# Mutations in a minibinder against a barstar domain-containing protein

The target is a barstar (barnase inhibitor) domain-containing protein from Pseudoxanthomonas.

Target sequence: MSQSGFDIGLDDATRAGVYKVEAADLPALAAAARDAGLLLRRVDLEGCRDKASLLLRIGTTLDFPAGWGRNWDGLLDALRDLSWLPAPGYVLAIDGVSSLQAARSKDLETLVAVLADAAQWWAEDGVPFWAFLALDSTPRAQGRAR

Starting binder sequence: MKREEAIEKVKELKEKLKKENGGQVLFFYPYGKNIKPNEFIIFLIKKDSVIEIKLIFDEDANLISKTTEIRKKKKR

Predicted complex (target, then binder):
Amino acid sequence: MSQSGFDIGLDDATRAGVYKVEAADLPALAAAARDAGLLLRRVDLEGCRDKASLLLRIGTTLDFPAGWGRNWDGLLDALRDLSWLPAPGYVLAIDGVSSLQAARSKDLETLVAVLADAAQWWAEDGVPFWAFLALDSTPRAQGRAR
Amino acid sequence: MKREEAIEKVKELKEKLKKENGGQVLFFYPYGKNIKPNEFIIFLIKKDSVIEIKLIFDEDANLISKTTEIRKKKKR
């Protein structure tokens, strides 16, 4: 049974880009993406604390072809291609970022820049490319109090 | 009073609406640069429509405008 009927504008390539969202909202975003007919991929970065693990996780989640360049340029090139995942638009729901944010904030910043470049690239052809980064809904102070 | 404070106020409103209406309430905002840094949108998801609640804050994170629009279910 579908909850289709969401119209939050995901098919508007001019609004697409990189956004922050609470993890609890990812199911609603996924439903909206499916209703809009966009390709949805959940990228779980839990435990990623460096660039190499981050790139591997993204490449695996998006079925990057063998031999892709495992660096930021290679990531951008693959995100601009996606010919192996043909769709009218793309939604990346990115979760588990708190470890990367704490350990390698510069890599997270670079990832955001790469995703934004990819989104702009797709928007020039009228294709929405969304990246939603889910923040941990558990307060960090509680996590530290463990 | 900063954008982070305004975001927290929007999240509080989001949770209140979720509790009062029992429906799904969605909030997301741009990461990094934002051409409308004082403007936020909450989506209240209904069976056949979406209520879009636009919130505008001043520099001190005081709410100065709240407007509501109803968006019908998307058609293909």

All structures and binding effects described here are computed predictions, and none has been measured.

## L26V

Under L26V, predicted affinity for the target goes down. In the starting binder, loop residue L26 rests against target I8, D25 and L29. Valine is shorter and branches closer to the backbone, so it may fit this patch less well, but the variant cannot be placed on the target reliably enough to tell. The starting binder remains the incumbent, the best design so far.

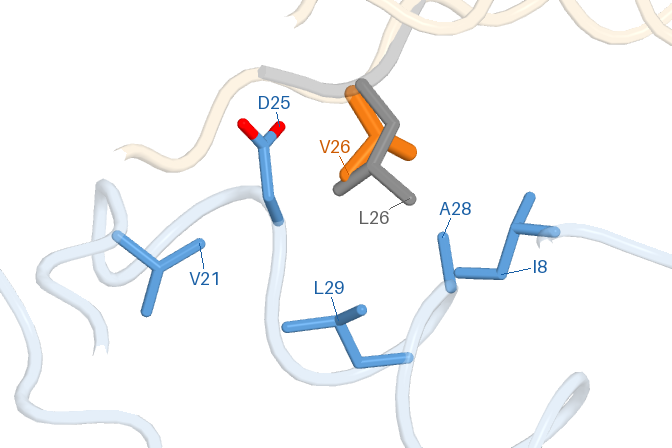
L26V is shown near target I8, V21, D25, A28 and L29, with the old side chain gray, the new one orange and target residues blue. Here and below, any dashes link polar atoms that lie close in one sampled model; a bond that most other predictions lack is treated as absent in the text.

## R76N

If R76N is engineered into this binder, the target is expected to find it an essentially unchanged partner. Neither arginine nor asparagine makes a lasting target contact from this C-terminal position. A backbone hydrogen bond from binder F27 to target D25 disappears without evident cost. The mutation is not carried forward.

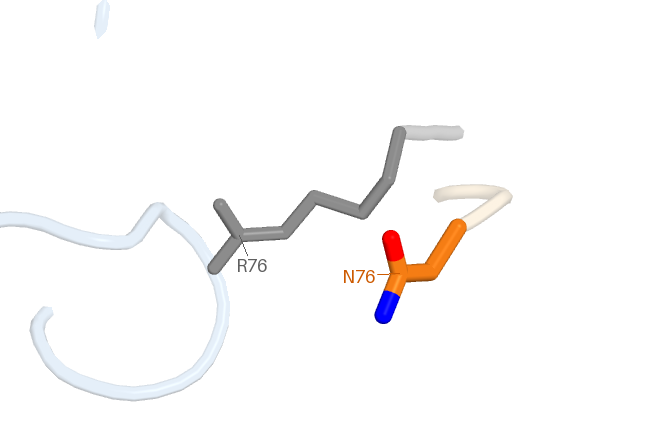
R76N is shown with the old binder laid onto the new pose and no target residue close enough to draw.

## F28G and P30V

Together, F28G and P30V seem to diminish predicted affinity. Binder F28 fills a hydrophobic patch formed by target Y19, V21, L29 and F132, whereas glycine only grazes target K20 and V21. Binder V30 keeps the proline's contact with target Y19, but the binder as a whole shifts. Emptying the patch is a plausible cause, although the two mutations cannot be separated. Both are discarded.

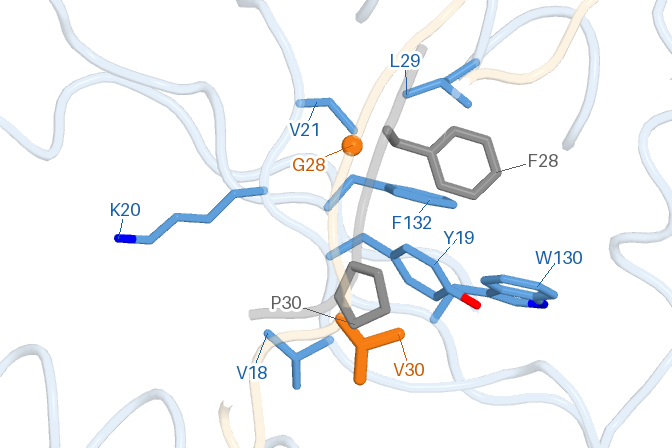
F28G and P30V are shown with target V18, Y19, K20, V21, L29, W130 and F132.

## Y31E

The binder with Y31E is predicted to bind the target more avidly than the incumbent. Glutamate retains the tyrosine's backbone hydrogen bond with target V18 and its packing against target V18, K20 and V112, while giving up target Y19 and L133. An acidic side chain may suit the neighborhood of the positively charged target K20 better than a ring does.

Elsewhere, binder K18 gains a salt bridge to target E22, and binder K33 and N34 meet target A113 and G17, respectively. A few contacts lapse, including that of binder L26 with target L29. This design becomes the incumbent.

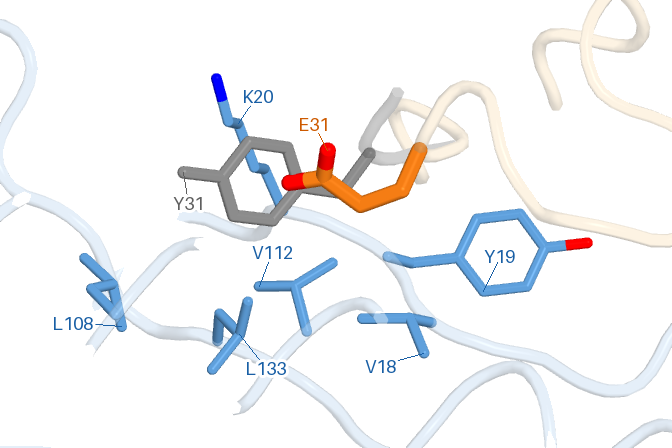
Y31E is shown with target V18, Y19, K20, L108, V112 and L133.

## E52D

In the E52D variant, the modelled interaction with the target is greatly weakened. E52, on the binder's second strand, forms a salt bridge with target R15, and so does aspartate. However, binder N34 loses its contacts with target G17 and V18, and binder K18 loses its bridge to target E22. Reaching the arginine with one less methylene may strain the surrounding interface. E52 stays.

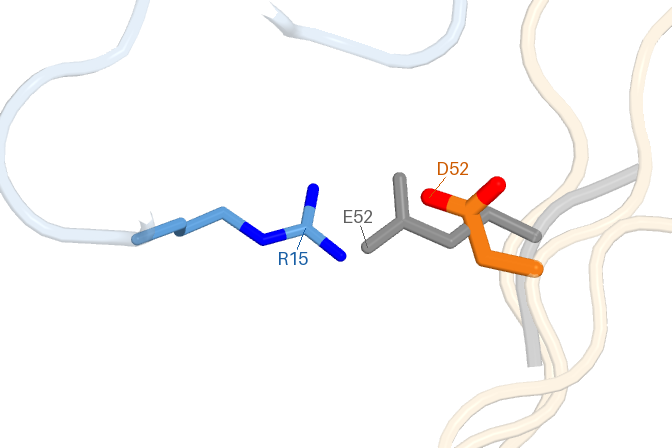
E52D is shown beside target R15.

## E52Y

For the binder carrying E52Y, predicted association is strongly disfavored relative to the incumbent. Tyrosine lies against target R15 but cannot form the salt bridge. The binder shifts, and its F28 and K33 part from target W130 and A113, respectively. Taken with E52D, this suggests that both the charge and the length of glutamate matter. The incumbent stands.

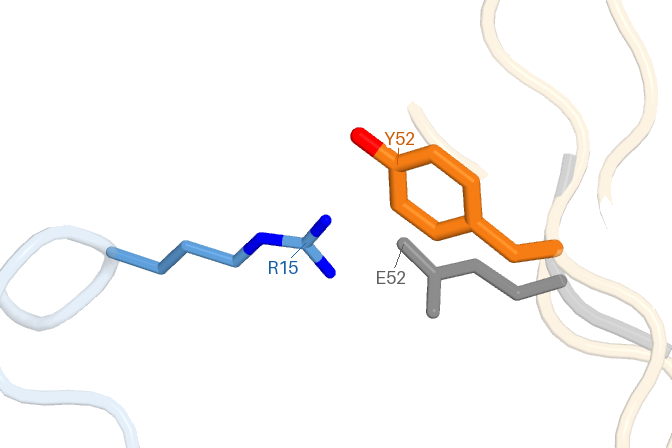
E52Y is shown beside target R15.

## E31L and K33I

Under E31L and K33I, computed affinity goes down sharply. Binder L31 touches target V18, Y19 and V112 but lacks the glutamate's backbone hydrogen bond with target V18 and its contact with target K20. Binder I33 meets target V112 and A116, where lysine met A113. The new hydrophobic contacts apparently fail to make up for what the two charged residues provide, and neither mutation is kept.

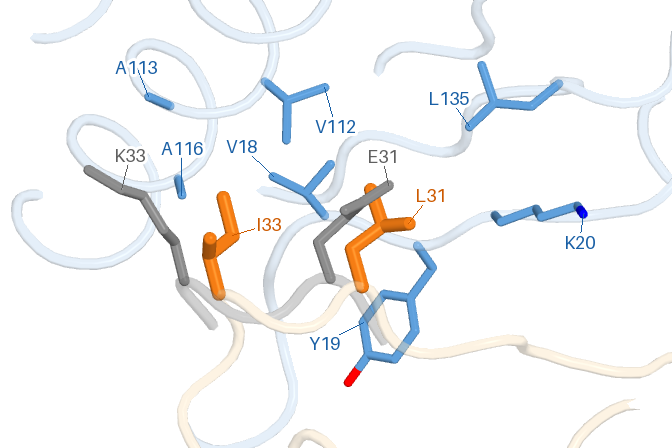
E31L and K33I are shown with target V18, Y19, K20, V112, A113, A116 and L135.

## V25A and F28Q

If V25A and F28Q are engineered into the incumbent, the target is predicted to find it a far looser partner. Binder V25 only brushes target D25, while binder F28 sits among target Y19, V21, L29, W130 and F132. A polar amide is probably a poor match for that patch, but the variant's placement is uncertain and V25A may also contribute. The pair is dropped.

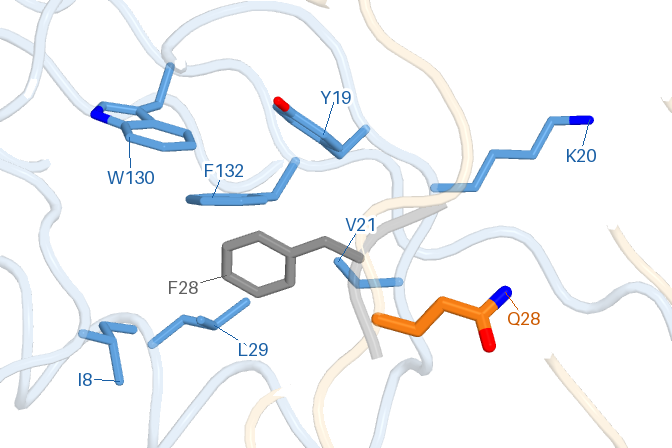
F28Q is shown with the variant laid onto the earlier design's pose, near target I8, Y19, K20, V21, L29, W130 and F132.

## E31W and K73T

E31W with K73T seems to diminish modelled affinity. Tryptophan keeps the backbone hydrogen bond with target V18 and adds packing against target Y19, L108 and L133. Binder T73 touches target G5, as lysine does. Meanwhile, binder K18, F28 and K33 each lose a target contact. The large ring may gain local packing at its neighbors' expense, though its effect is not isolated from that of K73T. The incumbent is unchanged.

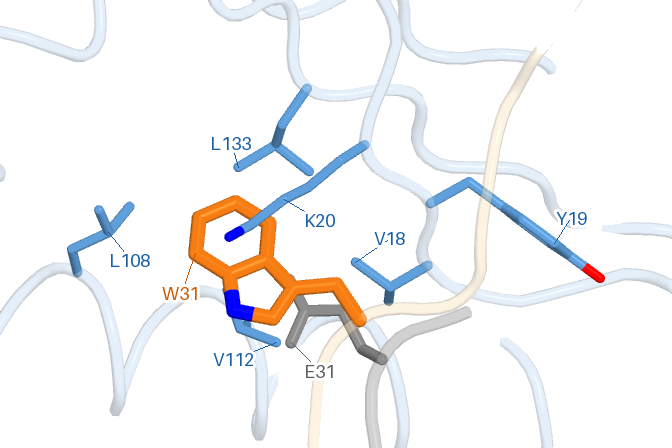
E31W is shown with target V18, Y19, K20, L108, V112 and L133.

## L26R

The binder with L26R is expected to bind far less avidly than the incumbent, in which L26 rests against target D25. Arginine might in principle pair with that aspartate, but no dependable binding arrangement emerges. Its long, charged side chain may be hard to accommodate near the hydrophobic target I8 and L29. Leucine is retained.

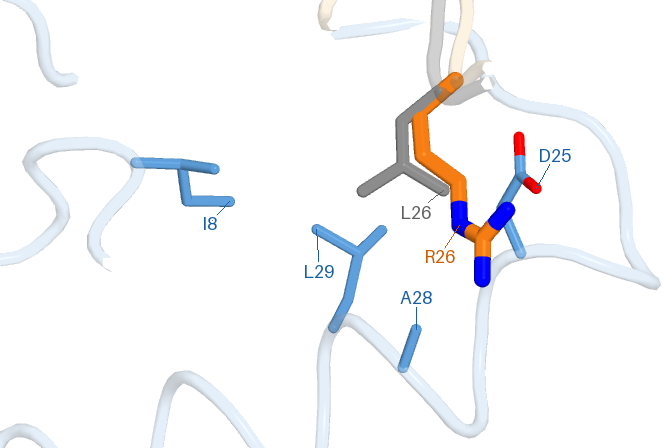
L26R is shown with target I8, D25, A28 and L29.

## L26N

In the L26N variant, the predicted interaction is much weaker. Asparagine maintains the contact with target D25 and adds a hydrogen bond to it, yet binder K18, F28 and K33 lose target E22, W130 and A113, respectively. Since valine and arginine also fare worse, position 26 appears to need leucine's shape as well as its hydrophobicity. L26N is set aside.

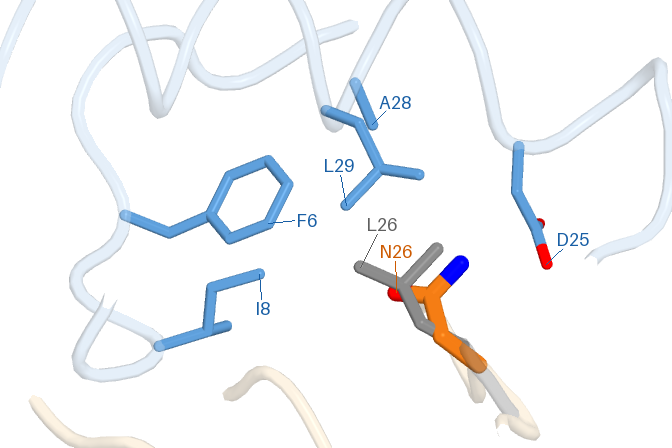
L26N is shown with target F6, I8, D25, A28 and L29.

## R71H

For the binder carrying R71H, computed association is heavily disfavored relative to the incumbent. R71, on the binder's third strand, forms a salt bridge with target D7 despite lying near the like charge of target R15. Histidine, shorter and mostly neutral, holds no stable target contact. The bridge is probably worth more than any relief from repulsion, and R71 stays.

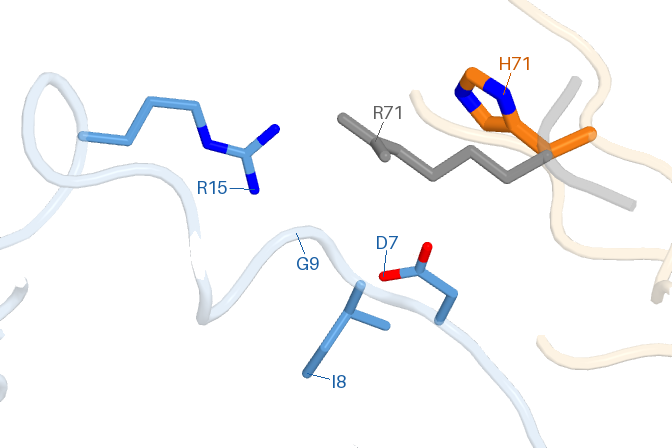
R71H is shown with target D7, I8, G9 and R15.

## K14Y

Under K14Y, predicted affinity goes down. K14, on the binder's helix, forms a salt bridge with target E22, whereas tyrosine only skims target E22 and D25. Binder K18 loses its bridge to the same glutamate, so this acidic spot appears better served by a positive side chain. The mutation is not adopted.

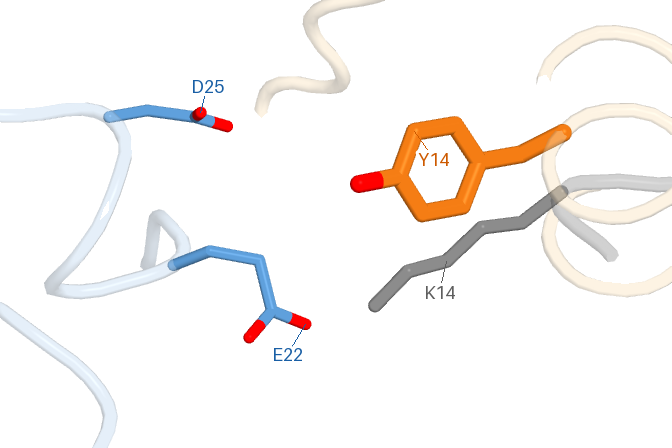
K14Y is shown with target E22 and D25.

## E4K

If E4K is engineered into the incumbent, the target is expected to find it a tighter partner. Neither side chain at this helix position contacts the target consistently, and the one gain is between binder R71 and target I8. The contacts do not readily explain the result, though a longer-range charge effect is possible. The design, carrying E4K and Y31E, becomes the incumbent.

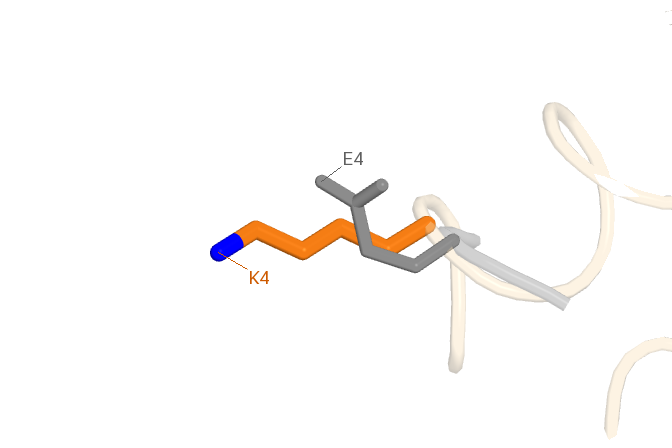
E4K is shown with no target residue close enough to draw.

## E31L

E31L on its own seems to diminish predicted affinity. In this incumbent, binder E31 forms a salt bridge with target K20. Leucine preserves the backbone hydrogen bond with target V18 and adds contacts with target Y19 and L135, but it forfeits the bridge. Binder Q24 also loses a hydrogen bond to target D25. In line with the tyrosine and tryptophan designs, charge appears more useful here than extra packing. E31 is retained.

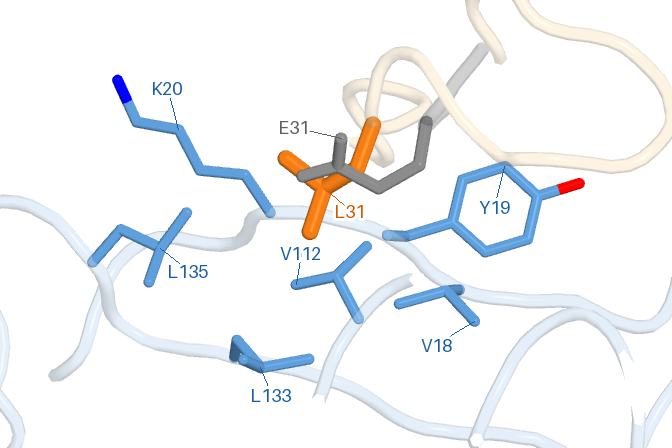
E31L is shown with target V18, Y19, K20, V112, L133 and L135.

## F28W and K36T

The binder with F28W and K36T is predicted to bind much less avidly than the incumbent. Tryptophan occupies largely the same patch as phenylalanine, trading target W130 for I8, and threonine loses the lysine's faint contact with target T14. Nearby, binder K14 and F27 gain polar contacts with target D25, while binder K18 and Q24 lose theirs with target E22 and D25. Binder E15 also approaches the like-charged target E22. The bulkier ring may force this rearrangement, but K36T could share responsibility. Neither is kept.

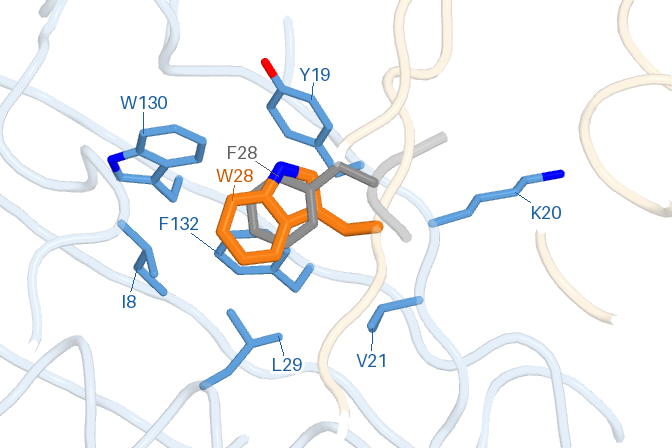
F28W is shown with target I8, Y19, K20, V21, L29, W130 and F132.

## F28L and Y29E

In the variant with F28L and Y29E, the modelled interaction is strengthened. Binder L28 still meets target Y19, L29 and F132, though no longer V21 or W130. Binder E29 keeps the tyrosine's backbone hydrogen bond and packing with target K20 and adds a salt bridge to it. That bridge plausibly helps, even as binder E15 moves near target E22, but neither mutation is tested alone. Both are carried forward.

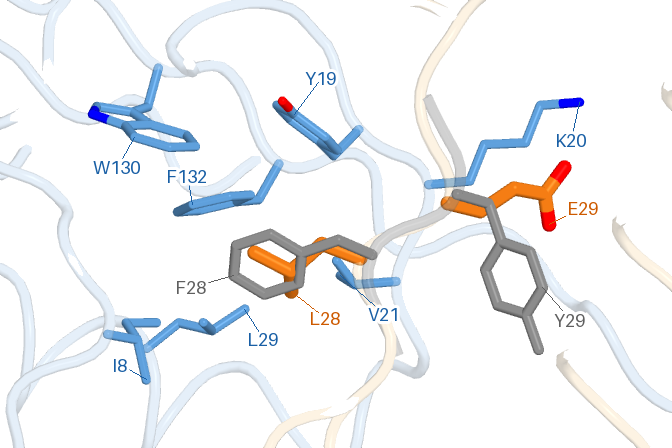
F28L and Y29E are shown with target I8, Y19, K20, V21, L29, W130 and F132.

## E4K, F28L, Y29E and Y31E combined

The best design overall carries these four mutations. It is predicted to bind far better than the starting binder, and its interface is modelled with confidence.

Final binder sequence: MKRKEAIEKVKELKEKLKKENGGQVLFLEPEGKNIKPNEFIIFLIKKDSVIEIKLIFDEDANLISKTTEIRKKKKR

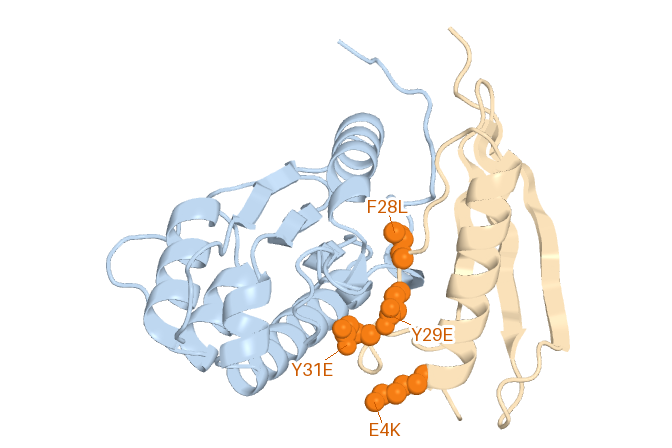
The whole final complex is shown with the target pale blue, the binder pale orange and the side chains that differ from the start as orange spheres.

## What the predictions favor

The predictions favor a binder loop that pairs its backbone with the target strand at V18 and K20. Glutamates at binder positions 29 and 31 make those hydrogen bonds, and both bridge to target K20. Binder position 28 suits leucine or phenylalanine against target Y19, L29 and F132, and binder position 26 does best with leucine. Around this loop, the favored charge pairs are binder K14 with target E22, binder E52 with target R15, and binder R71 with target D7. Lysine is also preferred to glutamate at binder position 4, away from the interface.

The predictions argue against removing those charge pairs, shortening binder E52, or exchanging binder E31 for a hydrophobic residue. Glycine, glutamine and tryptophan at binder position 28 also look unfavorable, although each appears only alongside a second mutation. Extra packing or a new hydrogen bond does not reliably improve predicted binding when a salt bridge is lost along the way.